Designing a minibinder against a bacterial cupin 2 barrel protein

A tyrosine on one of the target's strands stands out at this site, offering a ring to pack against and a hydroxyl for hydrogen bonding, with loops close by. The target is a bacterial cupin 2 conserved barrel domain-containing protein, and the binder is a helical miniprotein of 91 residues. All structures and binding outcomes here are computed predictions, with no assay behind them.

Target: MKRFVLTAAALLMASTAWAQDIEREEIRRAAVPGSDTMEVVVFRLTVPVGATIPLHTHPGDEHTVVVTDARAEAPNGNIVEFAVGTPLYFPEGQVHGGLTNVGAAPMVAITTFVVRKGEPLTVLAN

Starting binder: MDEIERLLSEAIELLRRNGSSELVRSSIRVLEQRRDDLREARASGDRERLRAVRADIRGATAPMPIYFADAELRAGLASRFDRLDRALAAA

This is the structural model for those sequences.
């Protein structure tokens, strides 16, 4: 009687690098007095360490204040540092982003949008 | 042509020579609109309108070079926007 020993090799799945999700917590959404087409939307944006903000646009102006010290890698590989209180302005349709958080902690910003209602808030770009 | 308008025009021309990506095209539109706004504000004689346009130009141009991967284009934009920022502060 031959004995066969079957060793079940459990293929360990390659360790899953969890995609680090950028969080956008909606703080406020309000009508713009005198406009039927525009709204104001305010988010608290949290960019985890290692996460990348892709190149993108909005259907209106963005006014953002960075509320943490932050260190990011730009598309050219340069390091950009943002101090607490840094204001950023992106006019409607201006492509921006491509930044990766290379700091030691999450980057947090308050992002205020004045945008056309009913359009996607964020549109990926190149 | 004043120095602010000239520097905006130079940056637009630099961008036009450097491709047609959405990043390049959107940057050209942003700068062209601000150049038009500057011309209109000057023609109006409205001091508050001119001040607002100058602040808008400063805000829109300050972060713009960061997003360009091409080092020569980025440096050319950054150099012009540094001069533009100084011209805006001097007024």
């Amino acid at each position: 009687m031959k004995r066969f020993v079957l060793t079940a090799a459990a293929l360990l799945m390659a360790s899953t690098a969890w995609a680090q999700d950028i969080e956008r917590e909606e703080i406020r959404r309000a009508a713009v007095p005198g406009s039927d087409t525009m709204e104001v939307v305010v988010f608290r944006l949290t960019v985890p360490v290692g996460a990348t903000i892709p190149l993108h646009t909005h259907p209106g102006d963005e006014h953002t204040v960075v509320v943490t010290d932050a260190r990011a890698e730009a598309p050219n590989g340069n390091i950009v540092e943002f101090a607490v209180g840094t204001p950023l302005y992106f006019p409607e349709g201006q492509v921006h982003g491509g930044l990766t958080n290379v700091g030691a902690a999450p980057m947090v910003a308050i992002t205020t949008f004045v945008v056309r209602k009913g359009e996607p808030l964020t549109v990926l770009a190149n | 042509m004043d120095e602010i308008e000239r520097l905006l025009s130079e940056a637009i021309e630099l961008l036009r020579r450097n491709g047609s990506s959405e990043l390049v095209r959107s940057s050209i539109r942003v700068l062209e609109q601000r150049r038009d706004d500057l011309r209109e504000a000057r023609a109006s004689g409205d001091r508050e309108r001119l001040r607002a346009v100058r602040a808008d130009i400063r805000g829109a141009t300050a972060p713009m070079p960061i997003y360009f991967a091409d080092a020569e284009l980025r440096a050319g934009l950054a150099s012009r926007f540094d001069r533009l920022d100084r011209a805006l502060a001097a007024a």

In the starting model, binder helix 2 runs from the target's terminal Asn126 past Val95 and Gln94 to Pro91 and that tyrosine, Tyr89. Helix 3 also meets Tyr89 and continues over target Phe90, Val80 and Leu99. Each design below adds binder substitutions to the working design, the best so far.

1. The design combines p.Glu22Gln and p.Met64Tyr. Binder Glu22 packs against target Ala125 and hydrogen-bonds to Asn126, while Met64 grazes Gln94. Introducing the pair greatly lowers predicted affinity. Tyr64 gains hydrogen bonds to target Gln94 and Val95, but binder Leu23 loses its backbone bond to Asn126, and Asp56 its bond to Tyr89. The bulkier ring may shift the binder off these contacts.

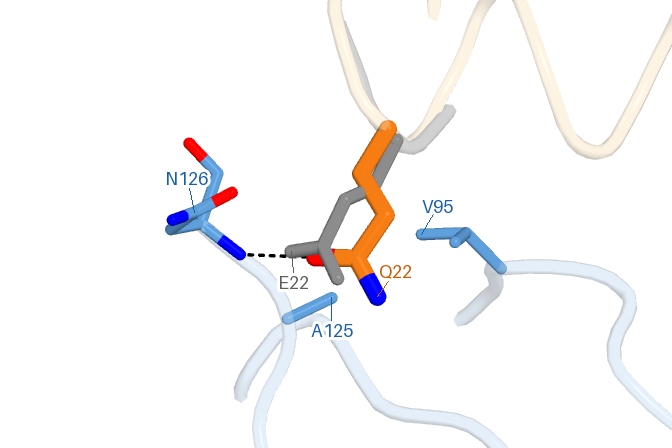
Binder p.Glu22Gln beside target Val95, Ala125 and Asn126, with the old side chain gray, the new one orange and target residues blue. The close-ups each come from a single predicted structure, whose polar contacts are dashed; the discussion ignores those that don't recur across predictions.

2. Next come p.Ala60Trp and p.Tyr67Leu in helix 3. Ala60 sits against target Tyr89 and Pro91, and Tyr67 against Phe90, His96, Gly97 and Leu99. The variant's predicted affinity decreases sharply. No reliable binding arrangement emerges. Tryptophan may not fit alanine's space, and leucine lacks tyrosine's broad face and hydroxyl.

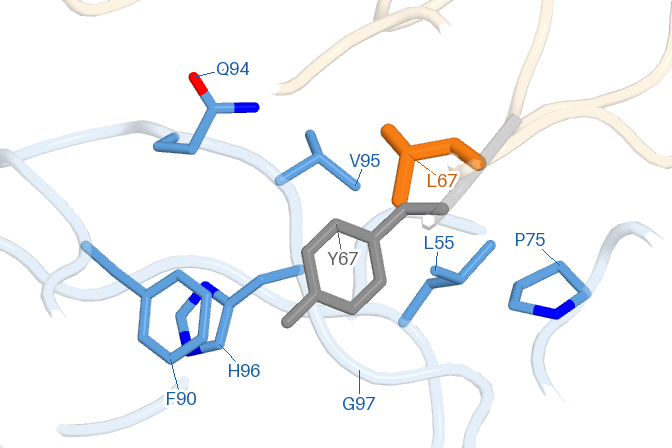
Binder p.Tyr67Leu among target Pro75, Phe90, His96 and Gly97.

3. Here p.Arg34His and p.Asp56Trp replace the binder residues that hydrogen-bond to target Tyr89; Arg34 also touches Pro91. With both applied, binding is presumably much reduced. The model cannot place the binder with confidence. Histidine may fall short of the tyrosine, while tryptophan puts bulk where a small hydrogen-bond acceptor was.

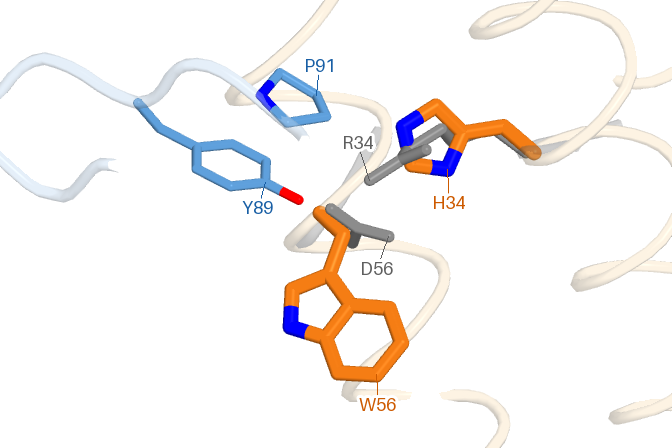
Binder p.Arg34His and p.Asp56Trp near target Tyr89 and Pro91.

4. Serines change with p.Ser21Ala and p.Ser26Asp. Ser21, in a binder loop, brushes target Asn126; Ser26 nestles against Gln94 and Val95, bonding to the latter's backbone. Introducing these substitutions lowers predicted affinity steeply. The complex is left uncertain. Aspartate brings a charge and cannot donate a hydrogen bond as serine can, which may matter so near the target backbone.

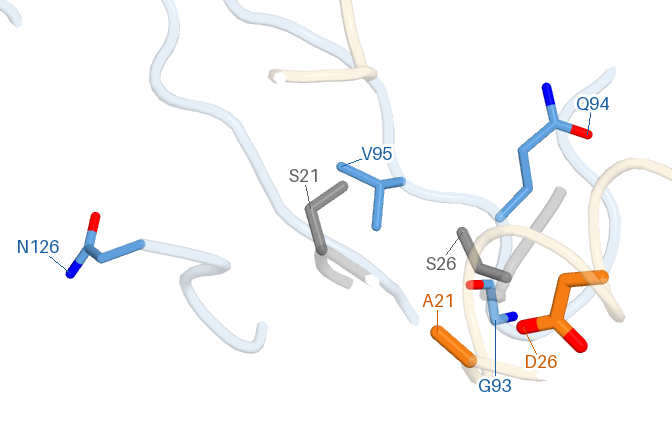
Binder p.Ser26Asp and p.Ser21Ala with target Gly93, Gln94, Val95 and Asn126.

5. This design pairs p.Val30Tyr with p.Tyr67Ser. Val30 rests on target Pro91 and Gln94, and Tyr67 on the patch around His96. Computed affinity decreases greatly. Again there is no dependable docking. A ring at 30 could crowd the target loop, and serine at 67 would leave its patch largely uncovered.

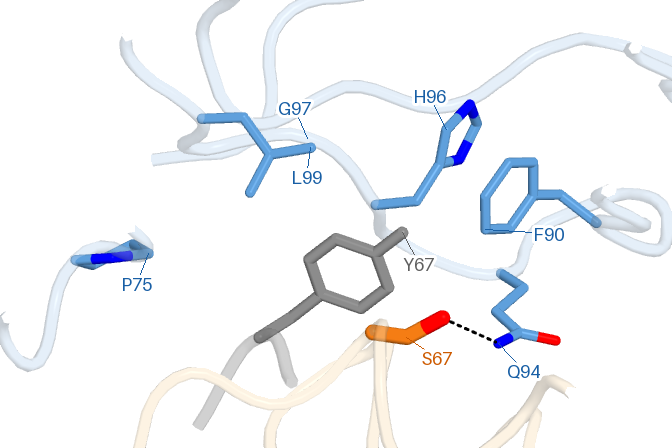
Binder p.Tyr67Ser among target Phe90, His96, Gly97 and Leu99.

6. In helix 3, p.Met64Asn alters the light contact with target Gln94, and p.Ile66Leu the packing on Val80. With these applied, binding is presumably far weaker. Leu66 still meets Val80, and its backbone bonds to target Asn76 and Asn78, while Asn64 only skims Val80. Yet the Leu23 and Asp56 bonds disappear as in design 1, suggesting gains at one end of the interface at the expense of the rest.

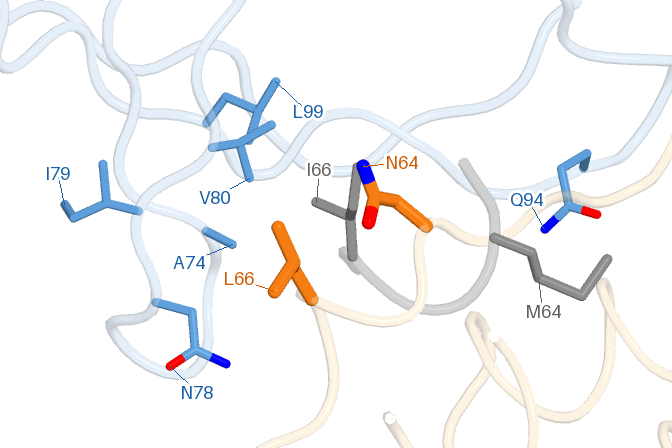
Binder p.Ile66Leu and p.Met64Asn near target Ala74, Asn78, Val80 and Gln94.

7. The substitutions are p.Glu22Lys, at the contact with target Ala125 and Asn126, and p.Ile66Met, over Val80. Introducing them markedly lowers predicted affinity. Met66 keeps Val80, but Lys22 retains only Ala125, and both it and binder Leu23 lose their bonds to Asn126. Lysine's side chain cannot accept a hydrogen bond, which may loosen this end of helix 2.

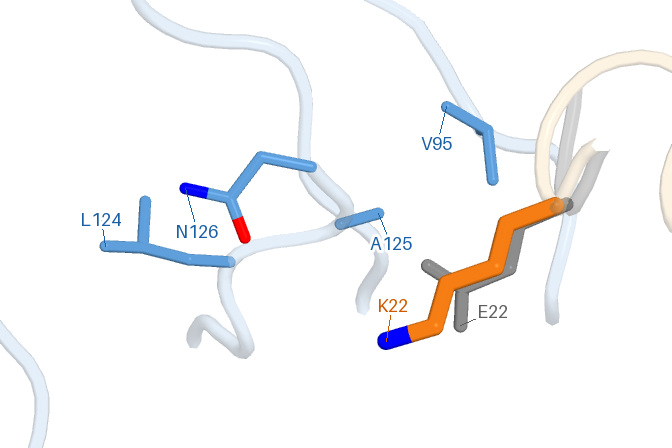
Binder p.Glu22Lys beside target Val95, Ala125 and Asn126.

8. Now p.Arg34Val accompanies p.Tyr67Leu, changing the residues that reach target Tyr89 and cover the His96 patch. The variant's predicted affinity falls a long way. No convincing complex forms in the model. Valine cannot hydrogen-bond to Tyr89, though Leu67, shared with design 2, could equally be responsible.

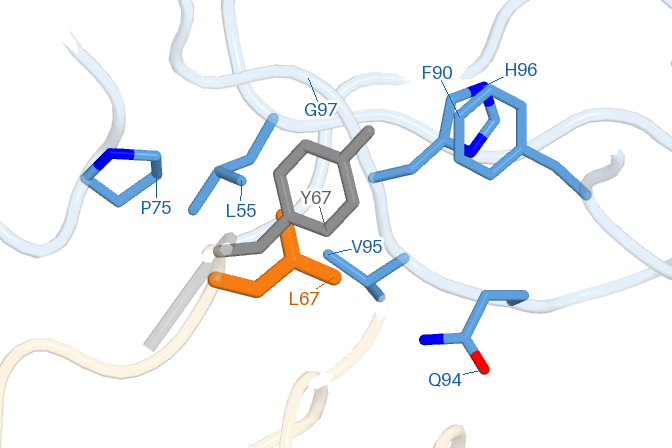
Binder p.Tyr67Leu with target Pro75, Phe90, His96 and Gly97.

9. The design carries p.Arg29Ala, where arginine only grazes target Gly93, and p.Ile66Leu, over Val80. Binding is presumably reduced by a wide margin. Ala29 makes no lasting contact and Leu66 keeps Val80, but binder Tyr67 trades target Gly97 and Leu99 for Gln94. Isoleucine's shape may help seat its neighbor, although these modest changes do not fully explain the drop.

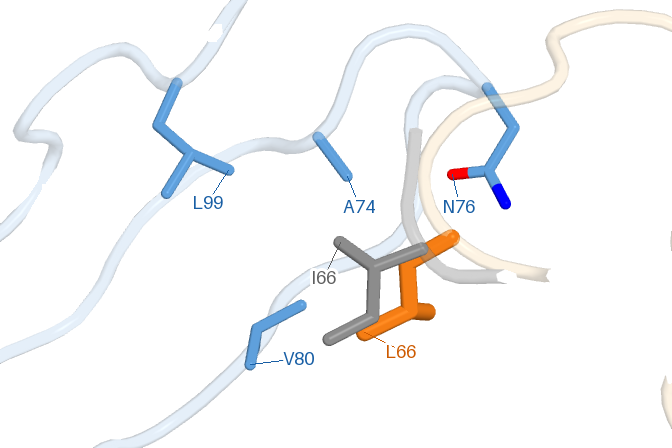
Binder p.Ile66Leu near target Ala74, Asn76, Val80 and Leu99.

10. Here p.Glu22Gln, at target Ala125 and Asn126, joins p.Pro63Gln, whose proline packs on Phe90. Introducing the pair raises predicted affinity, and this becomes the working design. Gln22 keeps glutamate's contacts and adds a backbone-to-backbone bond with Asn126, while Gln63 packs on target Leu88. A neutral amide may suit the chain terminus, and removing proline may relax helix 3. Neither is tested alone, but Gln22's presence here casts suspicion on Tyr64 in design 1.

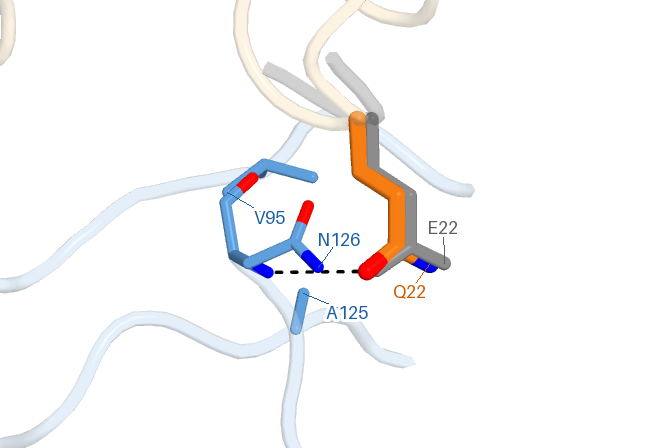
Binder p.Glu22Gln against target Val95, Ala125 and Asn126.

11. Helix 2 receives p.Ser27Tyr and p.Arg34Lys. In the working design, Ser27 has no stable contact, while Arg34 bonds to target Tyr89 and touches Pro91. The variant's predicted affinity increases, and both substitutions are carried forward. Tyr27 packs on target Gln94, and Lys34 keeps the Tyr89 bond. Binder Asp56 now packs on Tyr89 instead of bonding to it, and Tyr67 leaves Phe90 and His96. The new ring plausibly adds useful surface while lysine preserves the long polar reach.

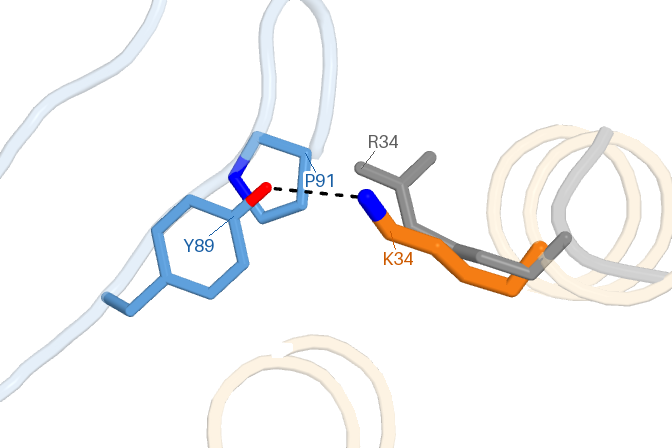
Binder p.Arg34Lys near target Tyr89 and Pro91.

12. Next are p.Leu23Ile and p.Val30Gln. Leu23 packs on target Val95 and bonds through its backbone to Asn126; Val30 lies on Pro91 and Gln94. With these applied, binding is presumably much weaker. Ile23 meets target Leu55 and Pro75 instead, Gln30 bonds to Gln94 but leaves Pro91, and binder Lys34 loses Tyr89. Helix 2 seems to have slipped from its seat.

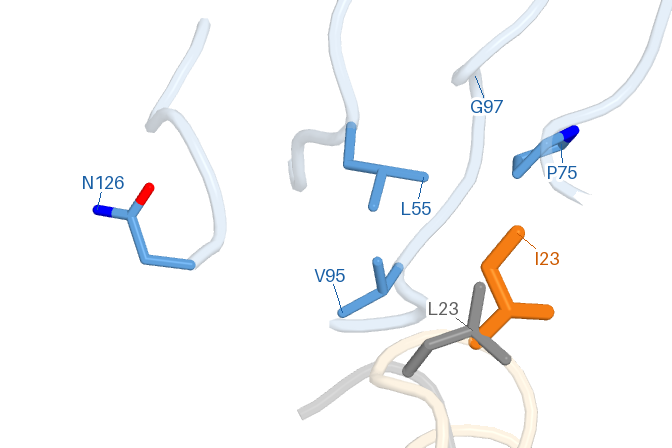
Binder p.Leu23Ile among target Leu55, Pro75, Val95 and Asn126.

13. The design combines p.Leu7Ile, away from the interface in helix 1, with p.Gly59Met, where glycine lightly contacts target Tyr89. Introducing them lowers predicted affinity. Ile7 stays clear of the target, and Met59 spreads over Pro87, Leu88 and Tyr89. However, binder Leu23 loses its Asn126 bond and Ser26 its packing on Val95, so the added bulk may tilt the binder.

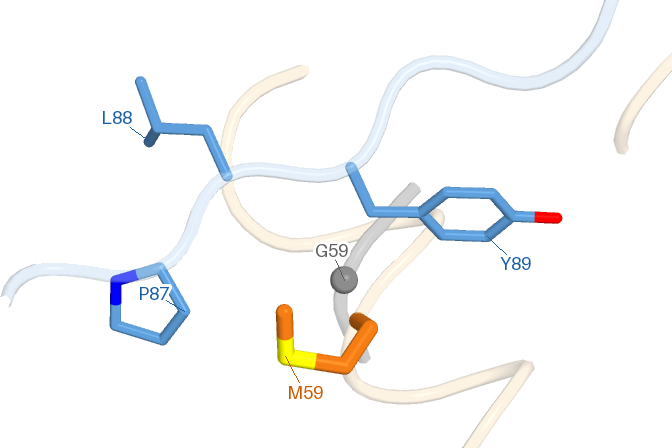
Binder p.Gly59Met beside target Pro87, Leu88 and Tyr89.

14. Tyrosines change with p.Tyr27Thr and p.Tyr67Met. Tyr27 covers target Gln94; Tyr67 now packs on Pro75 and Gly97 and bonds to Asn76 and the Gly97 backbone. The variant's predicted affinity decreases. Thr27 bonds to Gln94, but Met67 touches only His96, and the backbone of binder Ile66 releases target Asn78. Losing ring surface and the hydroxyl at 67 is a likely cost.

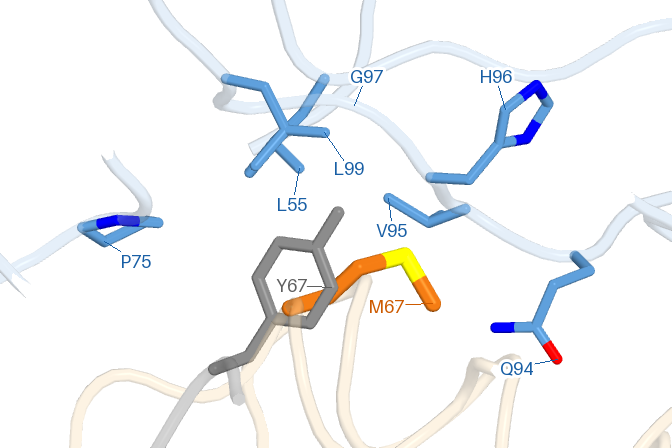
Binder p.Tyr67Met among target Pro75, Gln94, His96 and Gly97.

15. This design brings together p.Gly59Met, at the edge of target Tyr89, and p.Tyr67Met, at the contact with Pro75, Asn76 and Gly97. Binding is presumably reduced a great deal. Met59 packs on Pro87 and Tyr89, and Met67 on Pro75 and His96, but backbone bonds to target Asn126, Gln94 and Asn78 vanish. The liabilities suspected in designs 13 and 14 may be adding up.

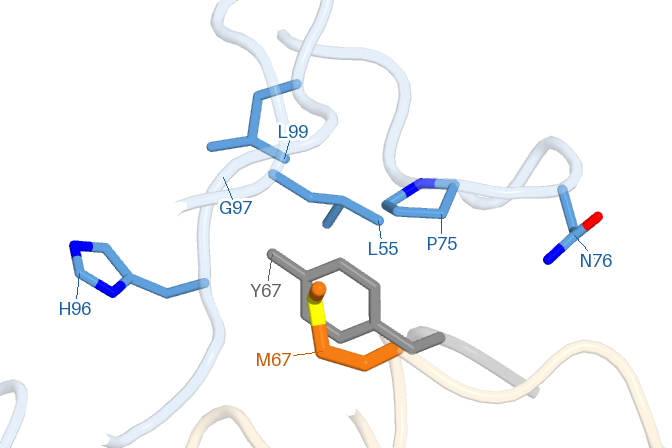
Binder p.Tyr67Met with target Pro75, Asn76, His96 and Gly97.

16. The substitutions p.Leu23Val and p.Val30Glu alter the contacts with target Val95 and Asn126 and with Pro91 and Gln94. Introducing them lowers predicted affinity severely. The binder finds no well-defined position. As in design 12, a beta-branched residue at 23 may fit Val95 poorly, and a polar one at 30 may be ill suited to Pro91.

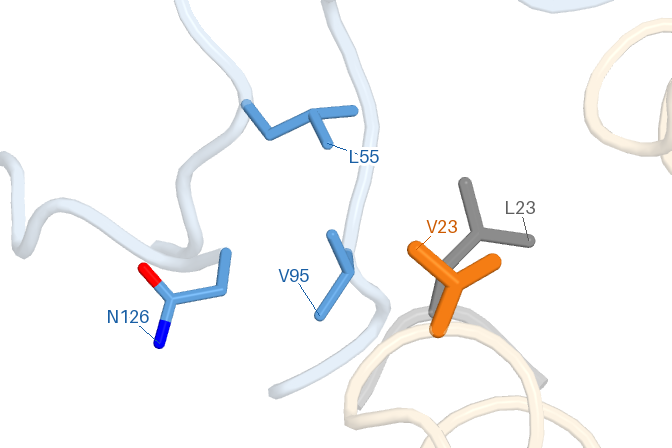
Binder p.Leu23Val near target Leu55, Val95 and Asn126.

The best overall is design 11, carrying p.Glu22Gln, p.Ser27Tyr, p.Arg34Lys and p.Pro63Gln. It is predicted to bind better than the starting design, with a confidently modelled interface.

Final binder: MDEIERLLSEAIELLRRNGSSQLVRSYIRVLEQKRDDLREARASGDRERLRAVRADIRGATAQMPIYFADAELRAGLASRFDRLDRALAAA

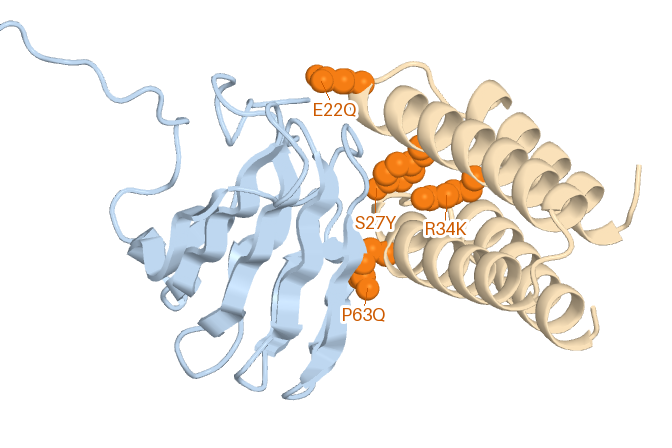
The whole final complex, with the target pale blue, the binder pale orange and side chains differing from the start as orange spheres.

Because substitutions come in pairs, preferences at single positions are inferences. Along binder helix 2, the predictions favor glutamine at 22 and leucine at 23 to hold target Val95 and Asn126, a small hydroxyl at 26 for the Val95 backbone, an aromatic ring at 27 over Gln94, compact valine at 30 on Pro91, and a long hydrogen-bond donor at 34 for Tyr89.

Along helix 3, they favor small residues at 56, 59 and 60 around target Tyr89, isoleucine at 66 over Ala74 and Val80, and tyrosine at 67 against Pro75 and Gly97. Glutamine at 63 makes no steady contact in the final model, so any benefit may be structural. The predictions disfavor bulk near Tyr89, a new charge at binder 26 or 30, replacing binder Met64 or Tyr67, and extra local contacts that cost the backbone bond between binder Leu23 and target Asn126.